Scientist: How does this antibody Fv sit on its target, a DUF971 domain-containing protein from Chloroflexota?

Target: MTTDQKQTPLDIAIDLKQSEVRIKWQDGHTSVYALDFLRKNCPCALCEEERKKAEATPMYVMSPDLANALGELDPSRPAEKVGQYALQFFWTDGHRSGIYTYAYLRQLG

Starting design: VH: EVQLVQSGAEVKKPGSSVKVSCKASGYDITSYDIHWVRQAPGQSLEWIGYIDPLFGTTDYNQKFKNRATLTVDNPTNTAYMELSSLRSEDTAFYYCVNRHGLLFYWGQGTLVTVSS VL: DIQLTQSPSTLSASVGDRVTITCRASESISGKKLSYLTWFQQKPGKAPKLLMYAASNLGSGVPSRFSGSGSGTEFTLTISSLQPDDFATYYCQQHYSLPLSFGQGTKVEVK

Colleague: The structures and outcomes here are computed, so they are plausible but untested. H: and L: mark the binder's heavy and light chains, and target residues have no prefix. Numbering is sequential along each chain, with no antibody scheme.

H:Asp33 and H:Asp52 form salt bridges with Arg77 and Arg96, and H:Tyr50 lies against Arg77. H:Arg99 pairs with Asp74. The light chain's first binding loop, CDR-L1, reaches Asp36, Leu70, Glu72, Pro75 and Thr92, while CDR-L3 covers Pro75 and Ser76.

Scientist: H:Thr57 grazes Arg77 and Glu80, and L:Gly31 grazes Glu72. With glutamine in place of H:Thr57 and tyrosine in place of L:Gly31, how well does the mutant bind?

Colleague: Probably less well than the start. The glutamine rests on Glu80 and the tyrosine hydrogen-bonds to the backbone of Leu16 and Lys17, but CDR-L1 loses hydrogen bonds to Leu70 and Glu72. Neither swap can be singled out.

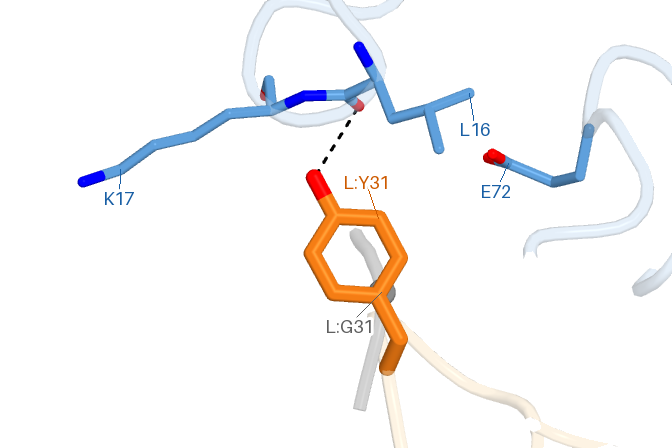
Tyrosine in place of L:Gly31 near Leu16, Lys17 and Glu72, with the old residue gray, the new orange and the target's residues blue. Each close-up shows one of several predicted models, with close polar atoms joined by dashes; the text follows the consensus of the predictions, so the two can differ.

Scientist: L:Tyr36 hydrogen-bonds to Glu72 and lies against Pro75 and Thr92, while L:His95 brushes Asp74, Pro75 and Ser76. Is a mutant with isoleucine in place of L:Tyr36 and threonine in place of L:His95 a stronger binder?

Colleague: No, it is predicted to be far weaker, with no reliable placement on the target. Losing the tyrosine's ring and hydroxyl may be why, though the threonine could contribute.

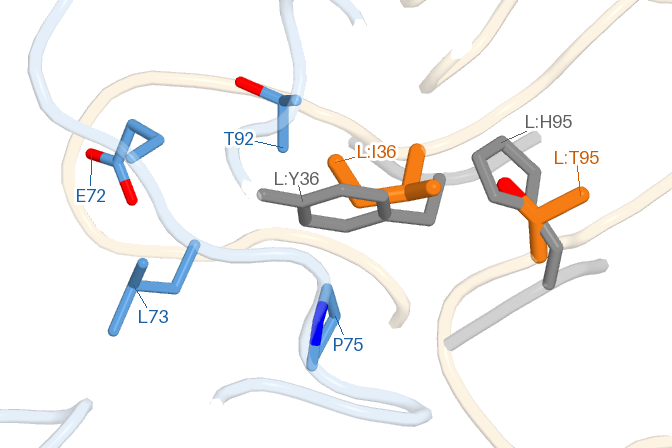
Isoleucine in place of L:Tyr36 and threonine in place of L:His95, with Glu72, Leu73, Pro75 and Thr92.

Scientist: Take lysine in place of H:Phe55, which rests on Gln88 from CDR-H2, and leucine in place of L:Gly31, beside Glu72. Is that tighter or looser than the start?

Colleague: Tighter, by prediction, and it becomes the best design so far. The lysine forms a salt bridge with Glu80 and a hydrogen bond to Gln88, despite the like charge of Arg77 nearby. The leucine settles against Leu16 and Lys17. Either swap could help. CDR-L1 loses the same hydrogen bonds as in the first mutant, so their loss alone doesn't decide the outcome.

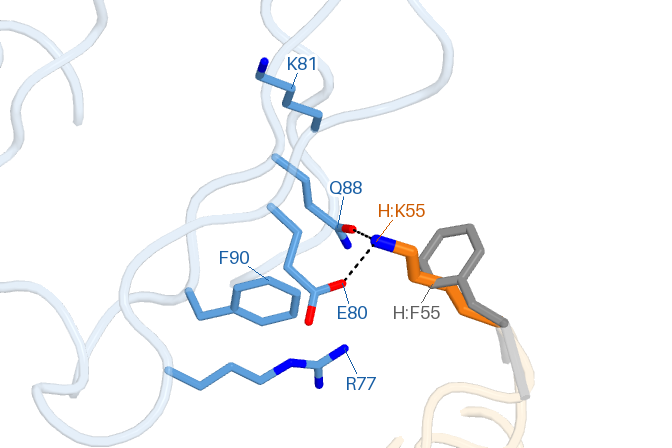
Lysine in place of H:Phe55, with Arg77, Glu80 and Gln88.

Scientist: H:Asp52 pairs with Arg77 and Arg96, and L:Leu34 now touches Ala69 and Thr92. Does glutamine in place of H:Asp52, with serine in place of L:Leu34, improve binding?

Colleague: No, predicted binding is much worse, and the binder's position is uncertain. A negative charge and a nonpolar contact go together, and either loss might matter.

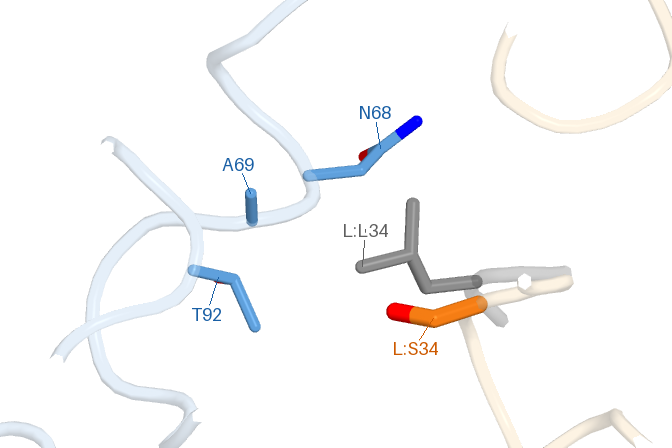
Serine in place of L:Leu34, overlaid on the earlier pose, with Asn68, Ala69 and Thr92.

Scientist: In CDR-H3, H:Leu102 now only skims Leu66 and Thr92. How would you rate glutamate in its place?

Colleague: Very harmful, most likely. No dependable complex emerges. The leucine's light contacts don't explain that, but a charge may be costly where the interface restricts its access to water.

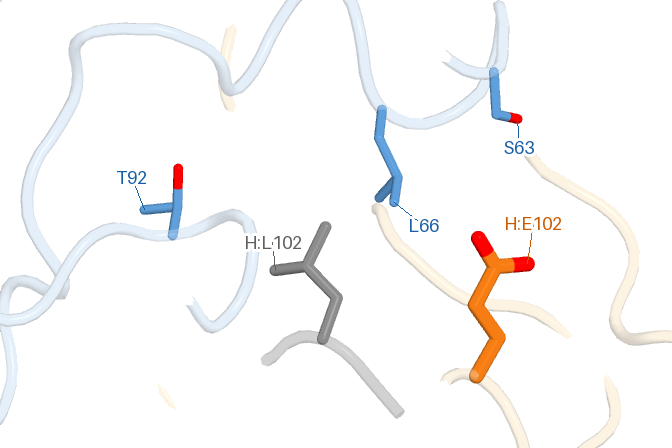
Glutamate in place of H:Leu102, overlaid on the earlier pose, with Ser63, Leu66 and Thr92.

Scientist: H:Tyr32 has no lasting target contact, and L:Leu98 lies against Ser76. What do aspartate in place of H:Tyr32 and histidine in place of L:Leu98 do to affinity?

Colleague: They are predicted to lower it sharply. The binder shifts, the histidine meets Val61, and H:Asp52 loses its salt bridge with Arg96. Histidine may fit poorly at Ser76, though the aspartate, still out of contact, could act indirectly.

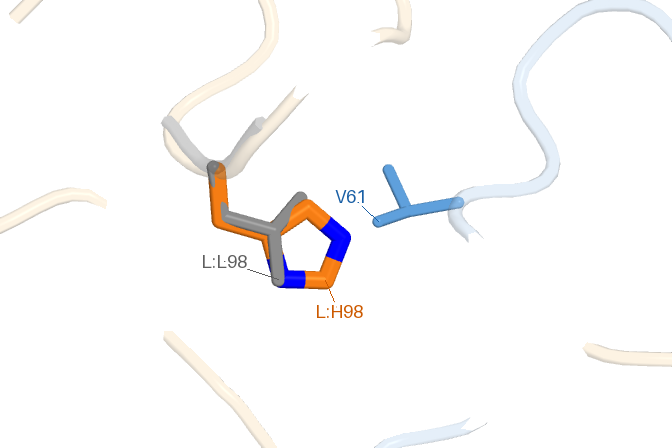
Histidine in place of L:Leu98 near Val61, with the old binder overlaid on the new pose.

Scientist: With just histidine in place of L:Leu34, the residue against Ala69 and Thr92, how well does the mutant bind?

Colleague: Probably far less well. It docks differently, with the histidine among Glu48, Arg51, Lys52 and Glu55, hydrogen-bonding to both glutamates. That suggests the original site accommodates this polar ring poorly in the present design.

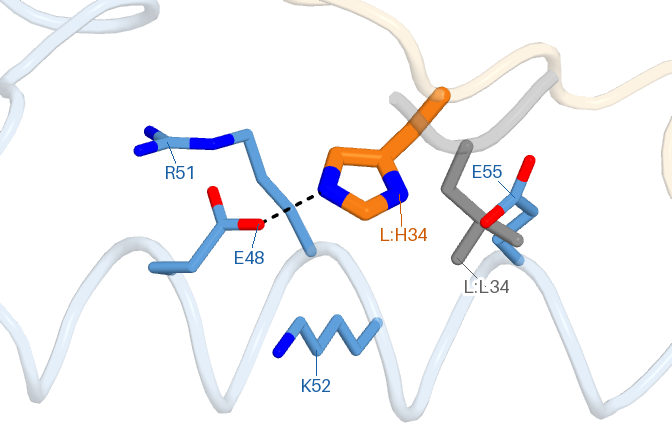
Histidine in place of L:Leu34 near Glu48, Arg51, Lys52 and Glu55, with the old binder overlaid on the new pose.

Scientist: L:Tyr36 covers Pro75 and Thr92, and the framework's L:Tyr53 brushes Leu66. Do alanine in place of L:Tyr36 and histidine in place of L:Tyr53 make a stronger binder?

Colleague: No, a much weaker one is expected. The binder shifts, the alanine scarcely reaches Pro75, and the histidine has no regular partner. Both mutants lacking L:Tyr36 fare badly, which points to its ring, although each carries a second swap.

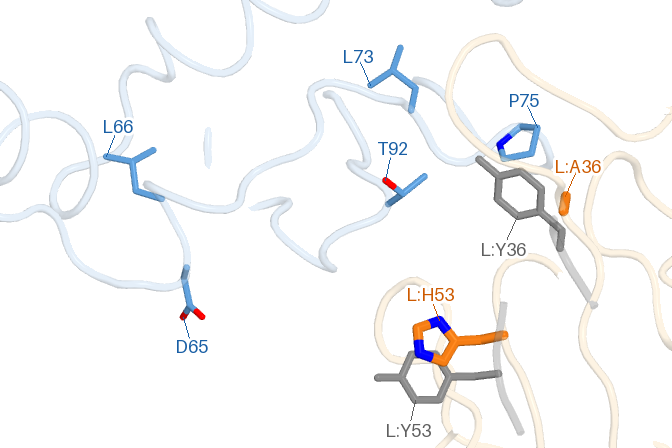
Alanine in place of L:Tyr36 and histidine in place of L:Tyr53, with Leu66, Pro75 and Thr92.

Scientist: Consider glutamate in place of H:Tyr32, which stays clear of the target, and arginine in place of H:Lys55, the partner of Glu80 and Gln88. Tighter or looser than the best design so far?

Colleague: Far looser, as modelled, with no trustworthy pose. The bulkier arginine might sit badly beside Arg77. Alternatively, an acid at H:32 may be the trouble, since the aspartate mutant also suffers.

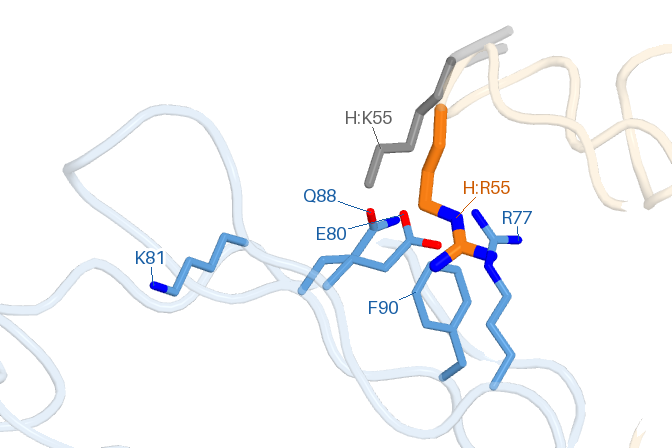
Arginine in place of H:Lys55, overlaid on the earlier pose, with Arg77, Glu80 and Gln88.

Scientist: H:Tyr50 lies against Arg77 and hydrogen-bonds to it, while L:Asn57 in CDR-L2 touches Asp65. Do alanine in place of H:Tyr50 and methionine in place of L:Asn57 improve binding?

Colleague: No, they are predicted to worsen it. Neither new residue keeps hold of the target, and H:Asp52 comes near the like-charged Glu80. Arg77 plausibly needs the ring's support.

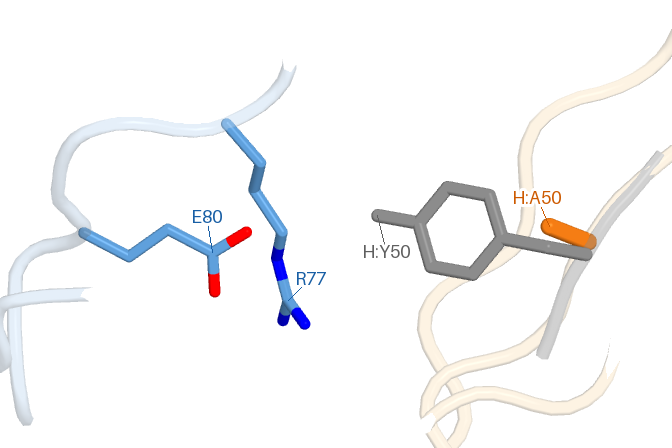
Alanine in place of H:Tyr50, with Arg77 and Glu80.

Scientist: H:Gly101 skims Thr92, Asp93 and Gly94, and L:Tyr53 skims Leu66. How do you rate tyrosine in place of H:Gly101 with phenylalanine in place of L:Tyr53?

Colleague: Harmful, most likely. The tyrosine leans on Asp93 and Gly94, and the phenylalanine still just reaches Leu66. H:Asp52 again approaches Glu80. That repulsion, or losing glycine's flexibility, might outweigh the added contact.

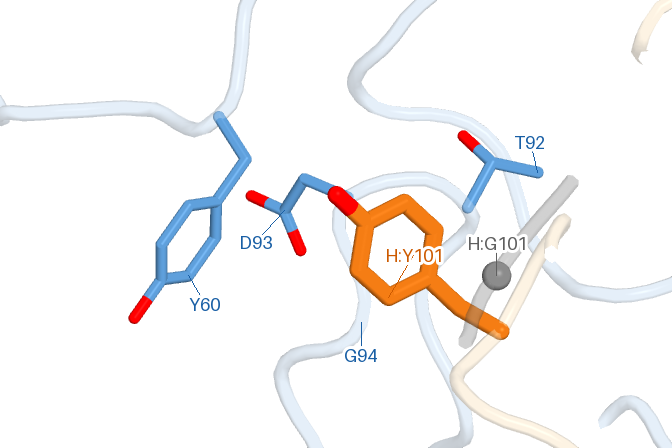
Tyrosine in place of H:Gly101, with Tyr60, Thr92, Asp93 and Gly94.

Scientist: Return to histidine in place of L:Leu34, at Ala69 and Thr92, and add tyrosine in place of L:Leu100, a CDR-L3 residue with no stable target contact. What happens to affinity?

Colleague: It is predicted to rise, making this the best design so far. The pose shifts, and the tyrosine rests on Ser76 and hydrogen-bonds to it. The histidine meets Leu70 and Thr92 and bonds to Glu72 through both backbone and side chain. Since histidine alone does badly, the tyrosine seems to support a pose that suits it. Whether the histidine itself adds anything is unknown.

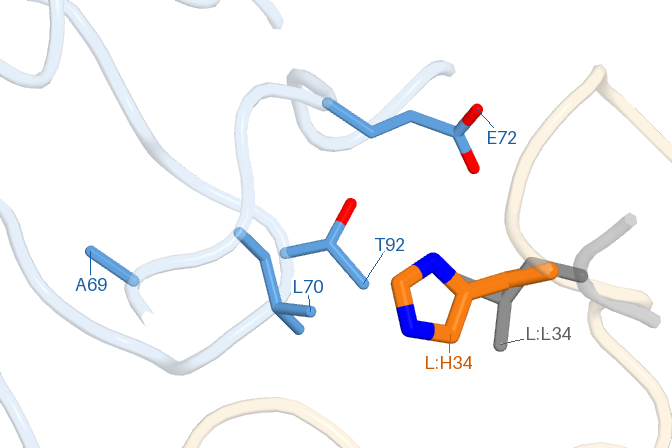
Histidine in place of L:Leu34, with Ala69, Leu70, Glu72 and Thr92.

Scientist: L:Lys33 forms a salt bridge with Asp36 and touches Glu72, bonding to it through the backbone. Does tyrosine in place of L:Lys33 give a stronger binder?

Colleague: Yes, stronger in the prediction, and the swap is kept. Tyrosine hydrogen-bonds to Asp36, retains the backbone bond, and spreads over Leu70, Gly71 and Glu72, while L:His34 leaves Leu70. Neighbouring L:Lys32 takes over the salt bridge, so the loop apparently gains surface contact without sacrificing the charge pair.

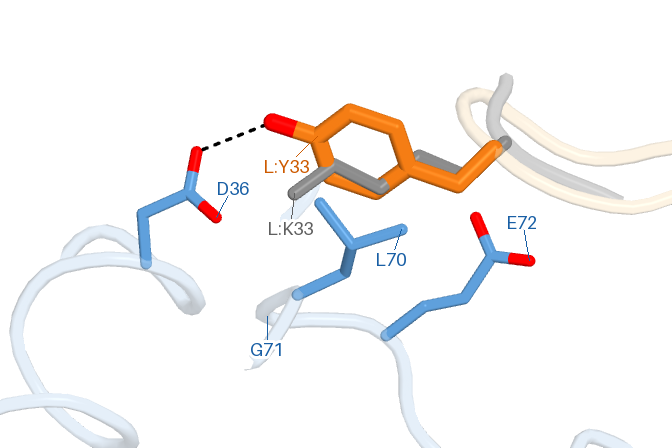
Tyrosine in place of L:Lys33, with Asp36, Leu70, Gly71 and Glu72.

Scientist: In CDR-H1, H:Asp33 pairs with Arg77 and Arg96. With isoleucine in its place, is binding tighter or looser than in the best design so far?

Colleague: Much looser, by prediction, and no convincing pose appears. Isoleucine cannot balance the arginines' charge, which probably explains it.

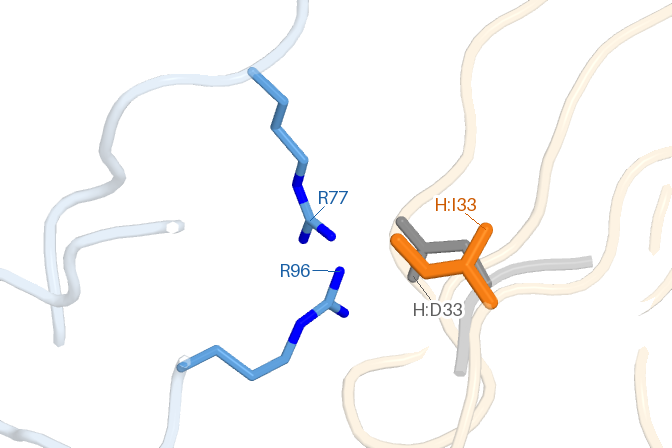
Isoleucine in place of H:Asp33, overlaid on the earlier pose, with Arg77 and Arg96.

Scientist: L:Tyr100 touches Ser76 and hydrogen-bonds to it. Does phenylalanine in place of L:Tyr100 improve binding?

Colleague: No, it is predicted to be roughly neutral, so tyrosine stays. The ring still rests on Ser76 without the hydrogen bond, suggesting the hydroxyl is dispensable. Elsewhere, H:His100 meets Gly94 and H:Tyr50 loses its hydrogen bond to Arg77.

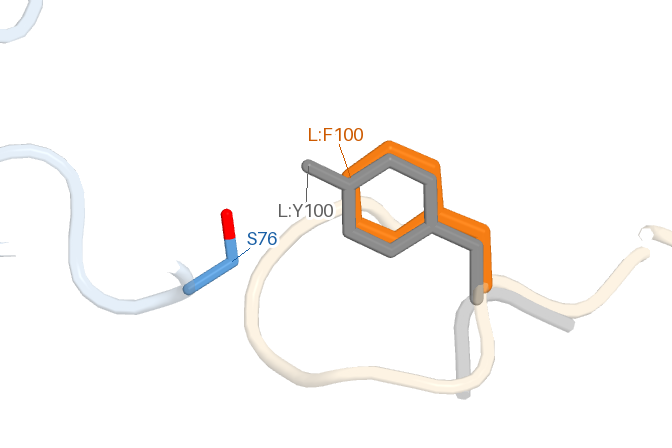
Phenylalanine in place of L:Tyr100, with Ser76.

Scientist: L:Tyr96 lies on Pro75 and shares a backbone hydrogen bond with Ser76, which L:Tyr100 also holds. How would you rate phenylalanine in place of L:Tyr96 with leucine in place of L:Tyr100?

Colleague: Most likely harmful. The binder slides, bringing the phenylalanine to Met62 and the leucine to Met59. This fits L:His34 needing a ring at L:100, though the swap at L:96 may also count.

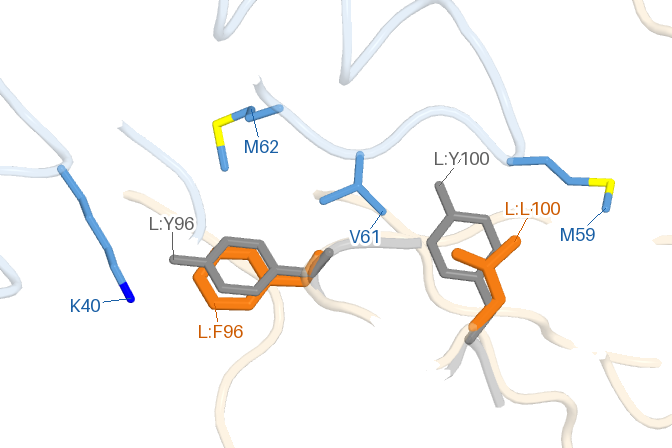
Phenylalanine in place of L:Tyr96 and leucine in place of L:Tyr100 near Met59 and Met62, with the old binder overlaid on the new pose.

Scientist: What happens to affinity with serine in place of H:Asp33, the partner of Arg77 and Arg96, and asparagine in place of L:Leu98, which touches Ser76?

Colleague: It is expected to fall steeply, and the pose is unresolved. Serine is polar but, like isoleucine, uncharged, so the missing salt bridges are the likely cause. Losing the leucine may add to it.

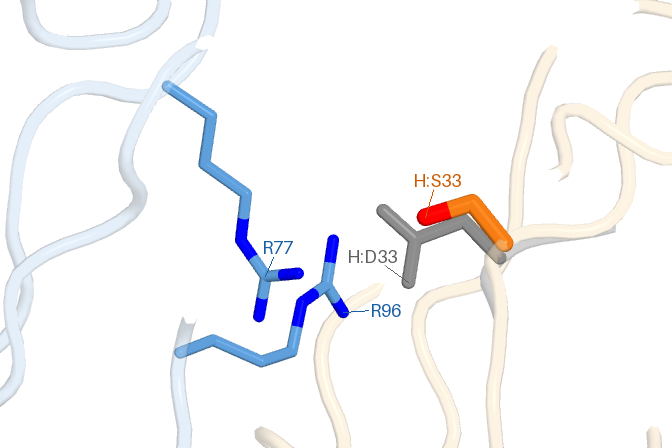
Serine in place of H:Asp33, overlaid on the earlier pose, with Arg77 and Arg96.

Scientist: With arginine in place of H:Thr57, which just reaches Arg77 and Glu80, how well does the mutant bind?

Colleague: Probably about as well as before, so threonine stays. The arginine gains a salt bridge with Glu80 but sits near the positive Arg77, and H:Tyr50 loses its hydrogen bond there. These effects may cancel.

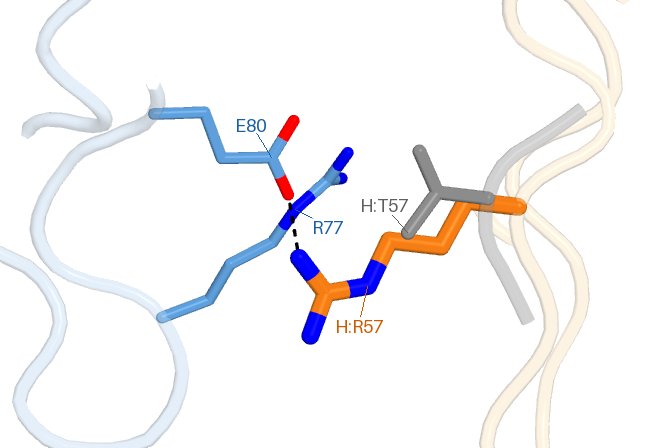
Arginine in place of H:Thr57, with Arg77 and Glu80.

Scientist: Which design is best overall?

Colleague: The one carrying H:Lys55, L:Leu31, L:Tyr33, L:His34 and L:Tyr100. It is predicted to bind far better than the start, with a confidently modelled interface.

Its sequence: VH: EVQLVQSGAEVKKPGSSVKVSCKASGYDITSYDIHWVRQAPGQSLEWIGYIDPLKGTTDYNQKFKNRATLTVDNPTNTAYMELSSLRSEDTAFYYCVNRHGLLFYWGQGTLVTVSS VL: DIQLTQSPSTLSASVGDRVTITCRASESISLKYHSYLTWFQQKPGKAPKLLMYAASNLGSGVPSRFSGSGSGTEFTLTISSLQPDDFATYYCQQHYSLPYSFGQGTKVEVK

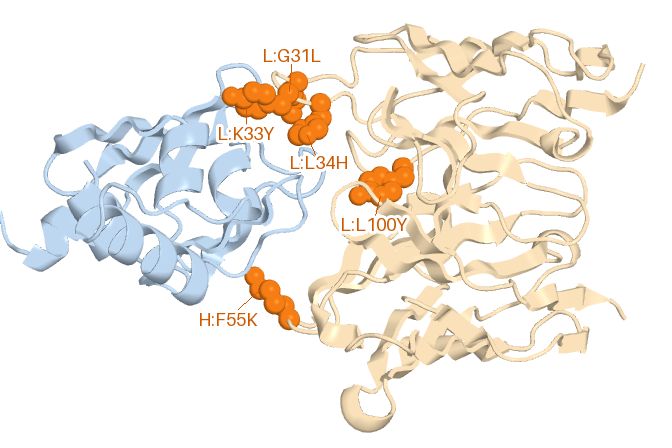
The whole final complex, with the target pale blue, the binder pale orange and side chains that differ from the start as orange spheres.

Scientist: So what does this target want from a binder?

Colleague: The predictions favor acids at H:33 and H:52 facing the Arg77 and Arg96 patch, with H:Tyr50 alongside. The evidence is clearest for H:33. Around Pro75, Ser76 and Thr92, they favor tyrosine at L:36 and L:96, leucine at L:98 and an aromatic ring at L:100. Tyrosine suits L:33, covering Leu70 through Glu72 while L:Lys32 pairs with Asp36. Lysine at H:55, toward Glu80, and leucine at L:31, against Leu16, are favored as a pair.

They weigh against glutamate at H:102, histidine at L:34 without the ring at L:100 and, less certainly, acids at H:32 or smaller residues at L:36 and H:50. They favor adding contacts where the salt bridges and aromatic packing at the centre stay intact.